A phenylalanine in an arginine-rich loop is the most distinctive residue of this site on an RNA-binding protein from an Actinomycetes bacterium. The binder is an antibody Fv. All structures here are computed, and each outcome reflects a prediction rather than a measured affinity.

Target: MDEWRTYSVSLVSLDSPGEVDEFYKYRGDHLPEEGEIIDVVRFLRGRRIRARVTRVDANYKPQIAATQID

Starting Fv: VH: QVQLQQSGPGLVKPSQTLSLTCGISGDPIATENAAWNWLRQSPSRGLEWLGRTYYLGIWDNDYAVSMKSRITINPDTSRNQFSLQLNSVTPEDTAVYYCARLSGTEIGGRIIRHMVWGRGTLVTVSS VL: QSVLTQPPSASGTPGQRVTISCSGSSSNIGRRSGNWYQQVPGKPPKLLIYYNNQRPSGVSDRFSGSKSGTSASLAISGLQSEDEADYYCEALDIRLDIDVFGGGTKLTVL

Co-folded model of the target and the binder:
């Protein structure tokens, strides 16, 4: 059984600023740390976006906030 | 075009498990561009979202809070289909059940999400 | 029990304008775009309005959508007998991390 999880990400993105009709997801076996660079997936469009984690809070949804870096 | 074909029994006895299947044509189920949903509709409750399954390198599920204790949604990549199992049904589970594909379409540089729905299956829970 | 709240019914006479409201919260309509679906009896729901106020190809311009604060609104101008249907609003909810729906509004054309 795969122990990895899918986490929702609040992303500041150059491709979809403002009102956004898509979720962003991160796959990992644990929550990332603030400042970590992660790959984020545009849910329903499959593209990978590299982003820097700006907030992690296990008690808030989405649990991860990040900013696109490239 | 993606099309959805629902199947399963229309009558289920109370306390048993409701089982439905949704076949998919026109796209593989293991696409990262879609999520695969079950919904239901009844006169007393209107439209209710039940849950979904989706693939992002691994399969994962989301279920409505009210349904979590009784619901299972499973993908079957070899048959290109996904199923709904709802345990311990009561007459209040009588509804038209829909499977639906949620996807994103790019229009004018924006990603626009929408659902494409199956035809629906009336399931009656009755002795 | 629906997350988004709609009136259970609405009515109008041919030629009139009718509006259908959809009340949500800051976690859904307030932060994300809303969609509307039309369901003619005996058929599954069909996308009518997306991204608050956009119409798919083939949807009449008599249908319009809008959003203000945490509420969305569907307007139908020049009401016709074929507009008699159920109408559902939908949005993403950032707290629940899922799509949420209204309970539906049955529109009757008198």
């Amino acid at each position: 059984m795969d122990e990895w999880r899918t986490y929702s990400v609040s992303l500041v993105s150059l491709d979809s600023p403002g009102e956004v009709d898509e979720f962003y997801k991160y796959r990992g076996d644990h929550l990332p740390e603030e400042g970590e660079i992660i790959d984020v997936v545009r849910f329903l469009r499959g593209r990978r976006i590299r982003a820097r984690v700006t907030r992690v809070d296990a008690n808030y949804k989405p649990q991860i906030a990040a900013t696109q870096i490239d | 075009q993606v099309q959805l074909q629902q199947s399963g029994p229309g009558l289920v006895k109370p306390s048993q498990t409701l089982s439905l299947t949704c076949g998919i044509s026109g796209d593989p189920i293991a696409t990262e561009n879609a999520a695969w949903n079950w919904l239901r509709q009844s006169p007393s409750r209107g439209l209710e979202w039940l849950g979904r399954t989706y693939y992002l390198g691994i399969w994962d599920n989301d279920y409505a809070v009210s349904m979590k204790s009784r619901i299972t949604i499973n993908p079957d990549t070899s048959r290109n289909q996904f199923s709904l199992q709802l345990n311990s049904v009561t007459p209040e589970d009588t509804a038209v059940y829909y499977c639906a594909r949620l996807s994103g379409t790019e229009i004018g540089g924006r990603i626009i999400r929408h659902m494409v729905w199956g035809r629906g299956t009336l399931v009656t829970v009755s002795s | 029990q629906s997350v988004l709240t709609q009136p259970p019914s609405a009515s109008g006479t041919p030629g009139q304008r009718v509006t259908i409201s959809c009340s949500g919260s800051s976690s859904n309509i307030g932060r994300r775009s809303g969609n509307w679906y039309q369901q003619v009896p005996g058929k599954p729901p069909k996308l009518l309005i997306y991204y608050n106020n956009q119409r798919p190809s083939g949807v009449s311009d008599r249908f319009s959508g809008s959003k203000s604060g945490t509420s969305a609104s569907l307007a139908i101008s020049g009401l016709q007998s074929e507009d008699e249907a159920d109408y559902y609003c939908e949005a993403l909810d950032i707290r629940l991390d899922i799509d949420v729906f209204g309970g539906g509004t049955k529109l009757t054309v008198l």

Numbering is sequential along each chain. Antibody residues are marked heavy or light, and all others belong to the target. Each mutant is compared with the parent sequence, meaning the best design so far.

In the starting model, heavy Ala35, Tyr54 and Leu56 surround that phenylalanine, Phe43. Heavy Glu32, heavy Glu106 and light Asp97 pair with Arg48, Arg45 and Lys25 respectively, while light CDR1 lies along Val20 and Asp21.

Heavy R113S with light Y51L leaves predicted affinity about the same. Heavy position 113 in CDR3 only grazes Leu44 with either side chain. Light Tyr51 in CDR2 rests against Asp21, whereas leucine finds no steady partner, and light Ser33 loses its hydrogen bond to Asp21. These contacts appear dispensable, but neither replacement is kept.

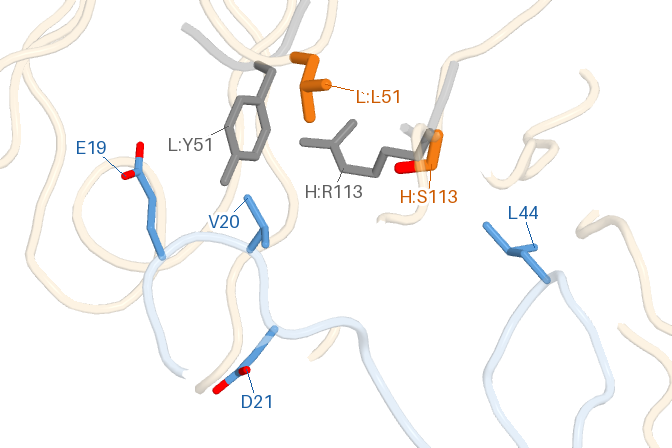
Light Y51L and heavy R113S with Glu19, Val20, Asp21 and Leu44, showing old side chains in gray, new ones in orange and target residues in blue. In every panel, a dashed line is a polar contact in that particular model; some don't hold up in repeat predictions, and the text doesn't count them.

Heavy S103A is neither favored nor disfavored by the calculation. Serine and alanine both sit at the fringe of Leu44, so this CDR3 hydroxyl seems to add little. The parent sequence stays.

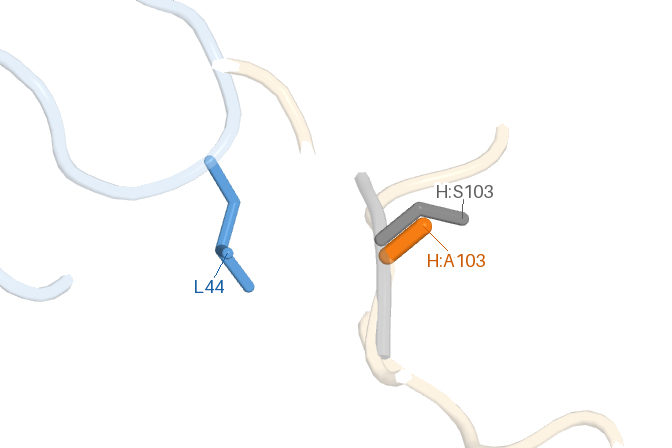
Heavy S103A beside Leu44.

Heavy D60R is predicted to impair binding and is dropped. The CDR2 aspartate lies against Thr6 and hydrogen-bonds to it, while the mutant cannot be placed on the target with confidence. Arginine probably forfeits that bond and brings a long, positive side chain toward a surface that already carries Arg5 and Arg27.

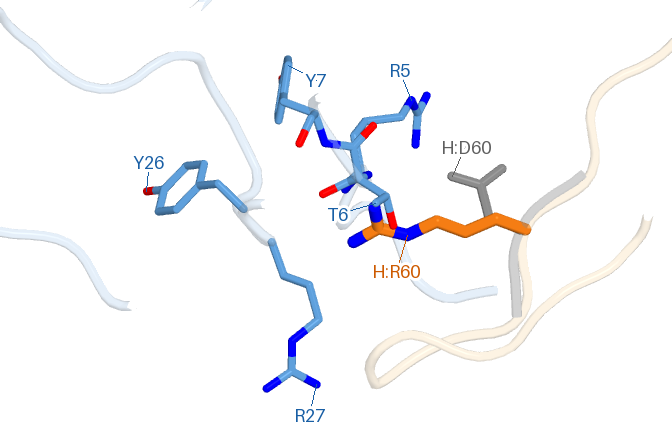
Heavy D60R laid onto the earlier design's pose, with Arg5, Thr6 and Arg27.

With heavy N33T and light R32I, predicted affinity rises. In heavy CDR1, threonine settles against Arg45, which asparagine only brushes. In light CDR1, arginine's hydrogen bond to the Val20 backbone gives way to isoleucine contacts with Asp21 and Phe23, and light Ile94 also meets Phe23. Covering this aromatic ring with nonpolar side chains is a plausible gain, though the two replacements are not tested separately. Both enter the parent sequence.

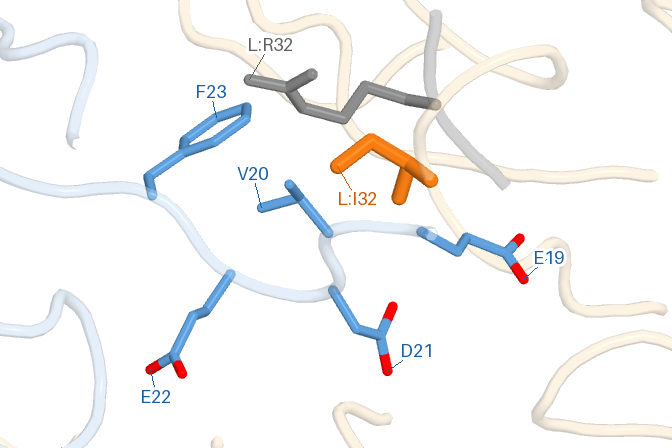
Light R32I with Val20, Asp21 and Phe23.

The mutant combining heavy T33F, light R31K and light S33N is expected to be a much weaker binder and is discarded. In the parent sequence, heavy Thr33 touches Arg45, light Arg31 makes a backbone hydrogen bond with Val20, and light Ser33 hydrogen-bonds to Asp21. No reliable complex emerges for the mutant. Larger side chains at position 33 of either chain may crowd the target, but no single replacement can be blamed.

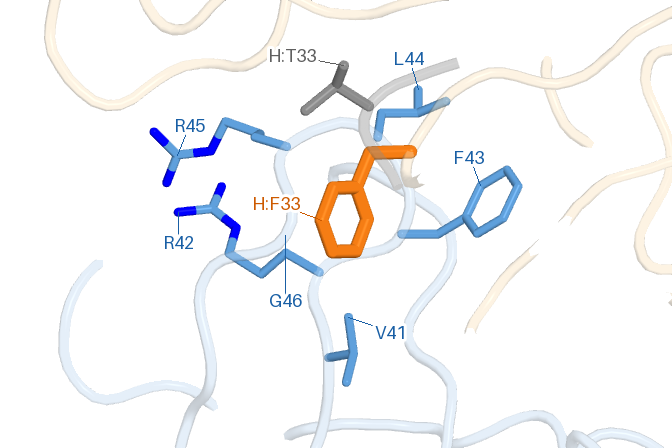
Heavy T33F beside the target segment from Val41 to Gly46.

Heavy E32W, heavy I111F and light R95D together make no clear difference to predicted binding. Tryptophan exchanges the salt bridge to Arg48 for contact with Val41, Gly46 and Arg48. Phenylalanine in heavy CDR3 keeps isoleucine's contact with Arg45 and trades Glu22 for Leu44. Light position 95 remains on the margin near Lys61. The added aromatic surface may simply offset the lost charge pair, and the set is not retained.

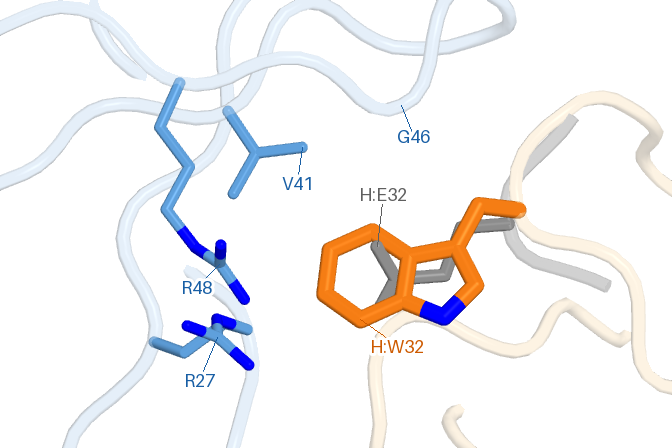
Heavy E32W with Val41, Gly46 and Arg48.

Light L92M is favored by the calculation and joins the parent sequence. Leucine at this CDR3 position touches Phe23, while methionine reaches both Phe23 and Phe43. Its longer, flexible side chain, with a sulfur that sits well against aromatic rings, probably fills the space between them better.

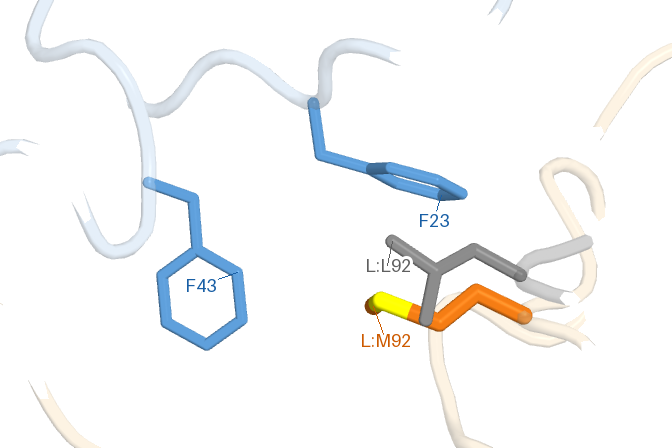
Light L92M with Phe23 and Phe43.

Predicted affinity holds level with heavy G109P and R110K. Heavy Gly109 skims Glu19, and proline instead skims Glu22 and Arg45. Heavy Arg110 has only a faint contact with Val20, and lysine has no lasting one. This part of CDR3 seems too loosely engaged for these replacements to matter, and neither is kept.

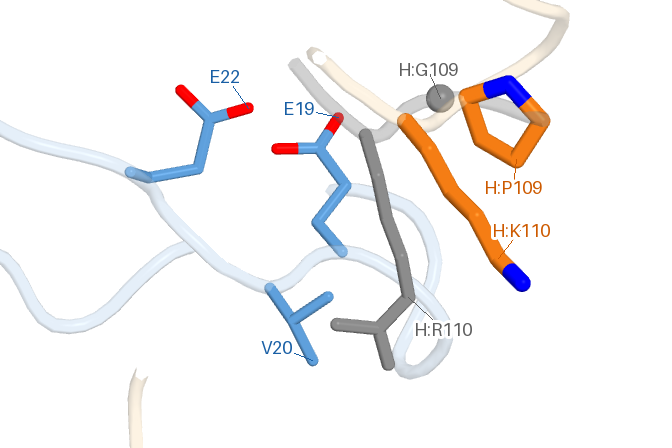
Heavy G109P and R110K with Glu19, Val20 and Glu22.

For heavy Y54D, L102M and G109L, predicted affinity falls. Aspartate in CDR2 still touches Phe43 and gains a salt bridge and a backbone hydrogen bond with Arg27, but tyrosine's hydrogen bond to Thr6 is gone. Methionine meets Leu44 as heavy Leu102 does, and the new leucine at 109 reaches Asp15 and the Arg42 backbone. Hydrogen bonds from heavy Leu56, heavy Asp60 and light Ser33 are also lost. Those losses, or the removal of a ring beside Phe43, may outweigh the new contacts. The parent sequence stands.

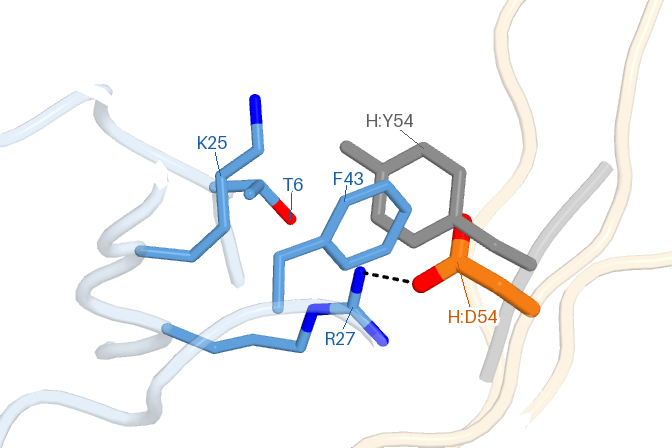
Heavy Y54D with Thr6, Lys25, Arg27 and Phe43.

Heavy T105R has no appreciable effect in the calculation. Neither side chain makes a stable contact with the target, which suggests that this CDR3 position faces solvent. The mutant is not adopted.

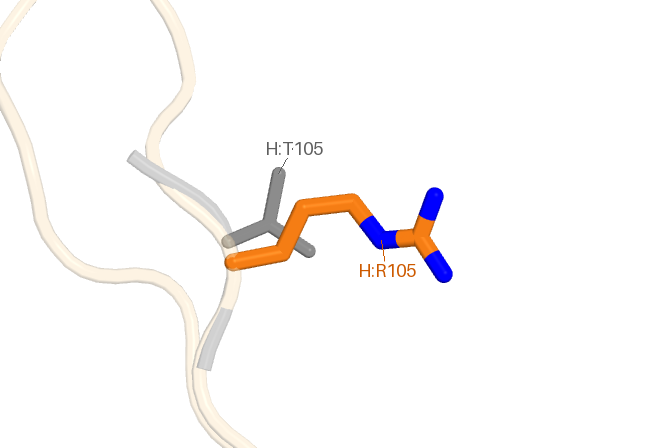
Heavy T105R, with no target residue close enough to be drawn.

Heavy R113L paired with light D93E is predicted to impair binding severely and is set aside. Heavy Arg113 lies at the edge of Asp21 and Leu44, whereas leucine moves against Phe23. In light CDR3, glutamate loses aspartate's slight contact with Phe23. Light Ile32 shifts from Phe23 to Val20, and hydrogen bonds from heavy Tyr54 and light Ser33 disappear. The fit around Phe23 may be disturbed, although the contacts do not fully explain so large a drop.

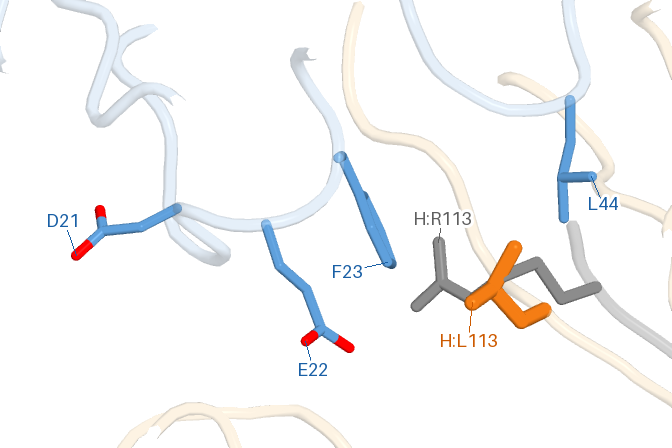
Heavy R113L with Asp21, Glu22, Phe23 and Leu44.

The calculation strongly disfavors heavy E32Y, A34W and Y54L in combination, and the mutant has no dependable binding mode. It replaces the glutamate paired with Arg48, a small CDR1 residue next to Leu44, and the tyrosine that engages Thr6 and Phe43. Since tryptophan is tolerated at heavy position 32 in an earlier mutant, bulk at 34 or the loss of heavy Tyr54 is the likelier cause. None is carried forward.

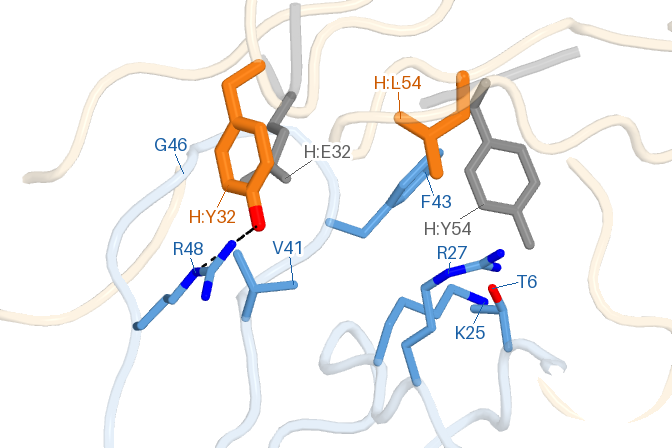
Heavy E32Y and Y54L with Thr6, Phe43 and Arg48.

Light S33G is expected to give a stronger binder and becomes part of the parent sequence. Serine hydrogen-bonds to Asp21, while glycine has no steady contact at all. Elsewhere, heavy Ala35 gains contact with Phe43, heavy Leu56 with Val41 and heavy Ile111 with Arg42, and heavy Arg52 moves away from the like charge of Lys25. Removing the side chain may let the Fv settle more closely on the Phe43 loop, at little cost from the exposed hydrogen bonds it gives up.

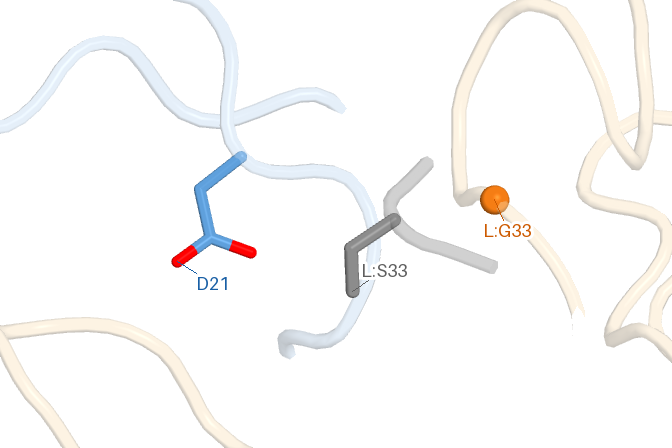
Light S33G beside Asp21.

Heavy G104E, T105R and R110T together are predicted to improve binding, and all three are kept. Heavy Gly104 hardly reaches Leu44 and Arg45, but glutamate lies against Leu44 and forms salt bridges with Arg42 and Arg45. Heavy positions 105 and 110 have no stable contacts before or after. Light Ile94 and Arg95 gain contacts with Glu22 and Tyr60 respectively, while heavy Tyr54 and Ile58 let go of Thr6. An acid between two arginines is the most plausible source of the gain, especially as T105R alone is neutral in an earlier parent sequence, but G104E is never tested alone.

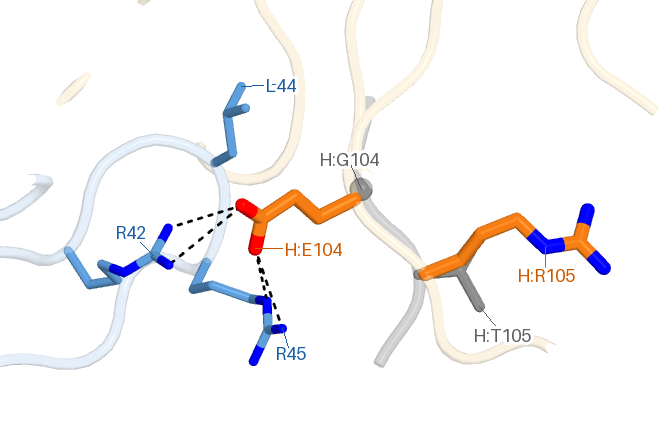
Heavy G104E and T105R with Arg42, Leu44 and Arg45.

Heavy A34G leaves the prediction essentially unchanged and is not taken up. Alanine and glycine both make only glancing contact with Leu44, so the methyl group appears to contribute little.

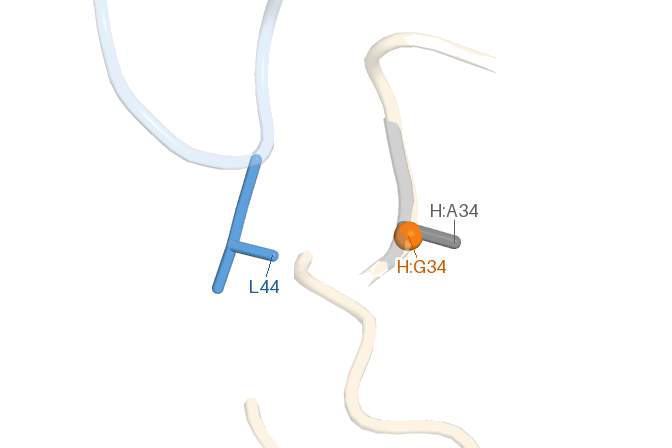
Heavy A34G beside Leu44.

The best design overall carries heavy N33T, G104E, T105R and R110T with light R32I, S33G and L92M. Its predicted binding is far better than that of the starting Fv, and its modelled interface is moderately confident.

Final Fv: VH: QVQLQQSGPGLVKPSQTLSLTCGISGDPIATETAAWNWLRQSPSRGLEWLGRTYYLGIWDNDYAVSMKSRITINPDTSRNQFSLQLNSVTPEDTAVYYCARLSEREIGGTIIRHMVWGRGTLVTVSS VL: QSVLTQPPSASGTPGQRVTISCSGSSSNIGRIGGNWYQQVPGKPPKLLIYYNNQRPSGVSDRFSGSKSGTSASLAISGLQSEDEADYYCEAMDIRLDIDVFGGGTKLTVL

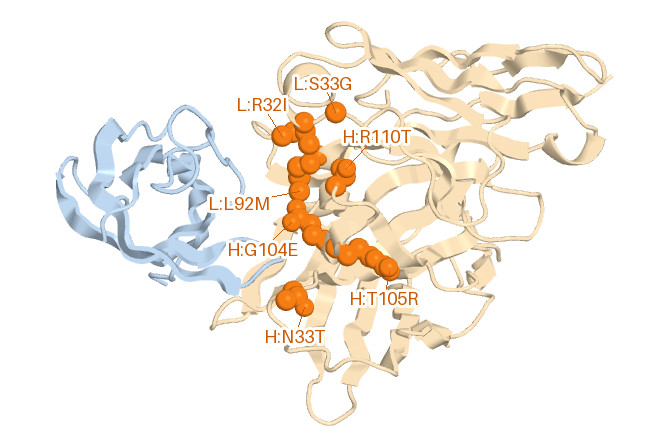
The final complex, with the target in pale blue, the Fv in pale orange and side chains that differ from the start as orange spheres.

The predictions favor a binder that covers the target's exposed nonpolar residues and meets the surrounding basic ones with acids. Phe43 is enclosed by heavy Ala35, Tyr54 and Leu56, and Leu44 is met by heavy Leu102. Phe23 suits aliphatic side chains at light 32 and 94, with methionine preferred to leucine at light 92. Acids belong at heavy 104 for Arg42 and Arg45, at heavy 60 for Thr6 and Arg27, and at light 97 for Ser8 and Lys25. The acid at heavy 32, facing Arg48, appears more negotiable.

Small residues are the safer choice at heavy 33 and 34, and glycine is favored at light 33 even though it gives up hydrogen bonds to Asp21. Heavy 105 and 110 appear permissive. The clearest replacement to avoid is arginine at heavy 60. On evidence from combined mutants only, the predictions also argue against removing heavy Tyr54, placing large aromatics at heavy 33 or 34, and pairing heavy R113L with light D93E.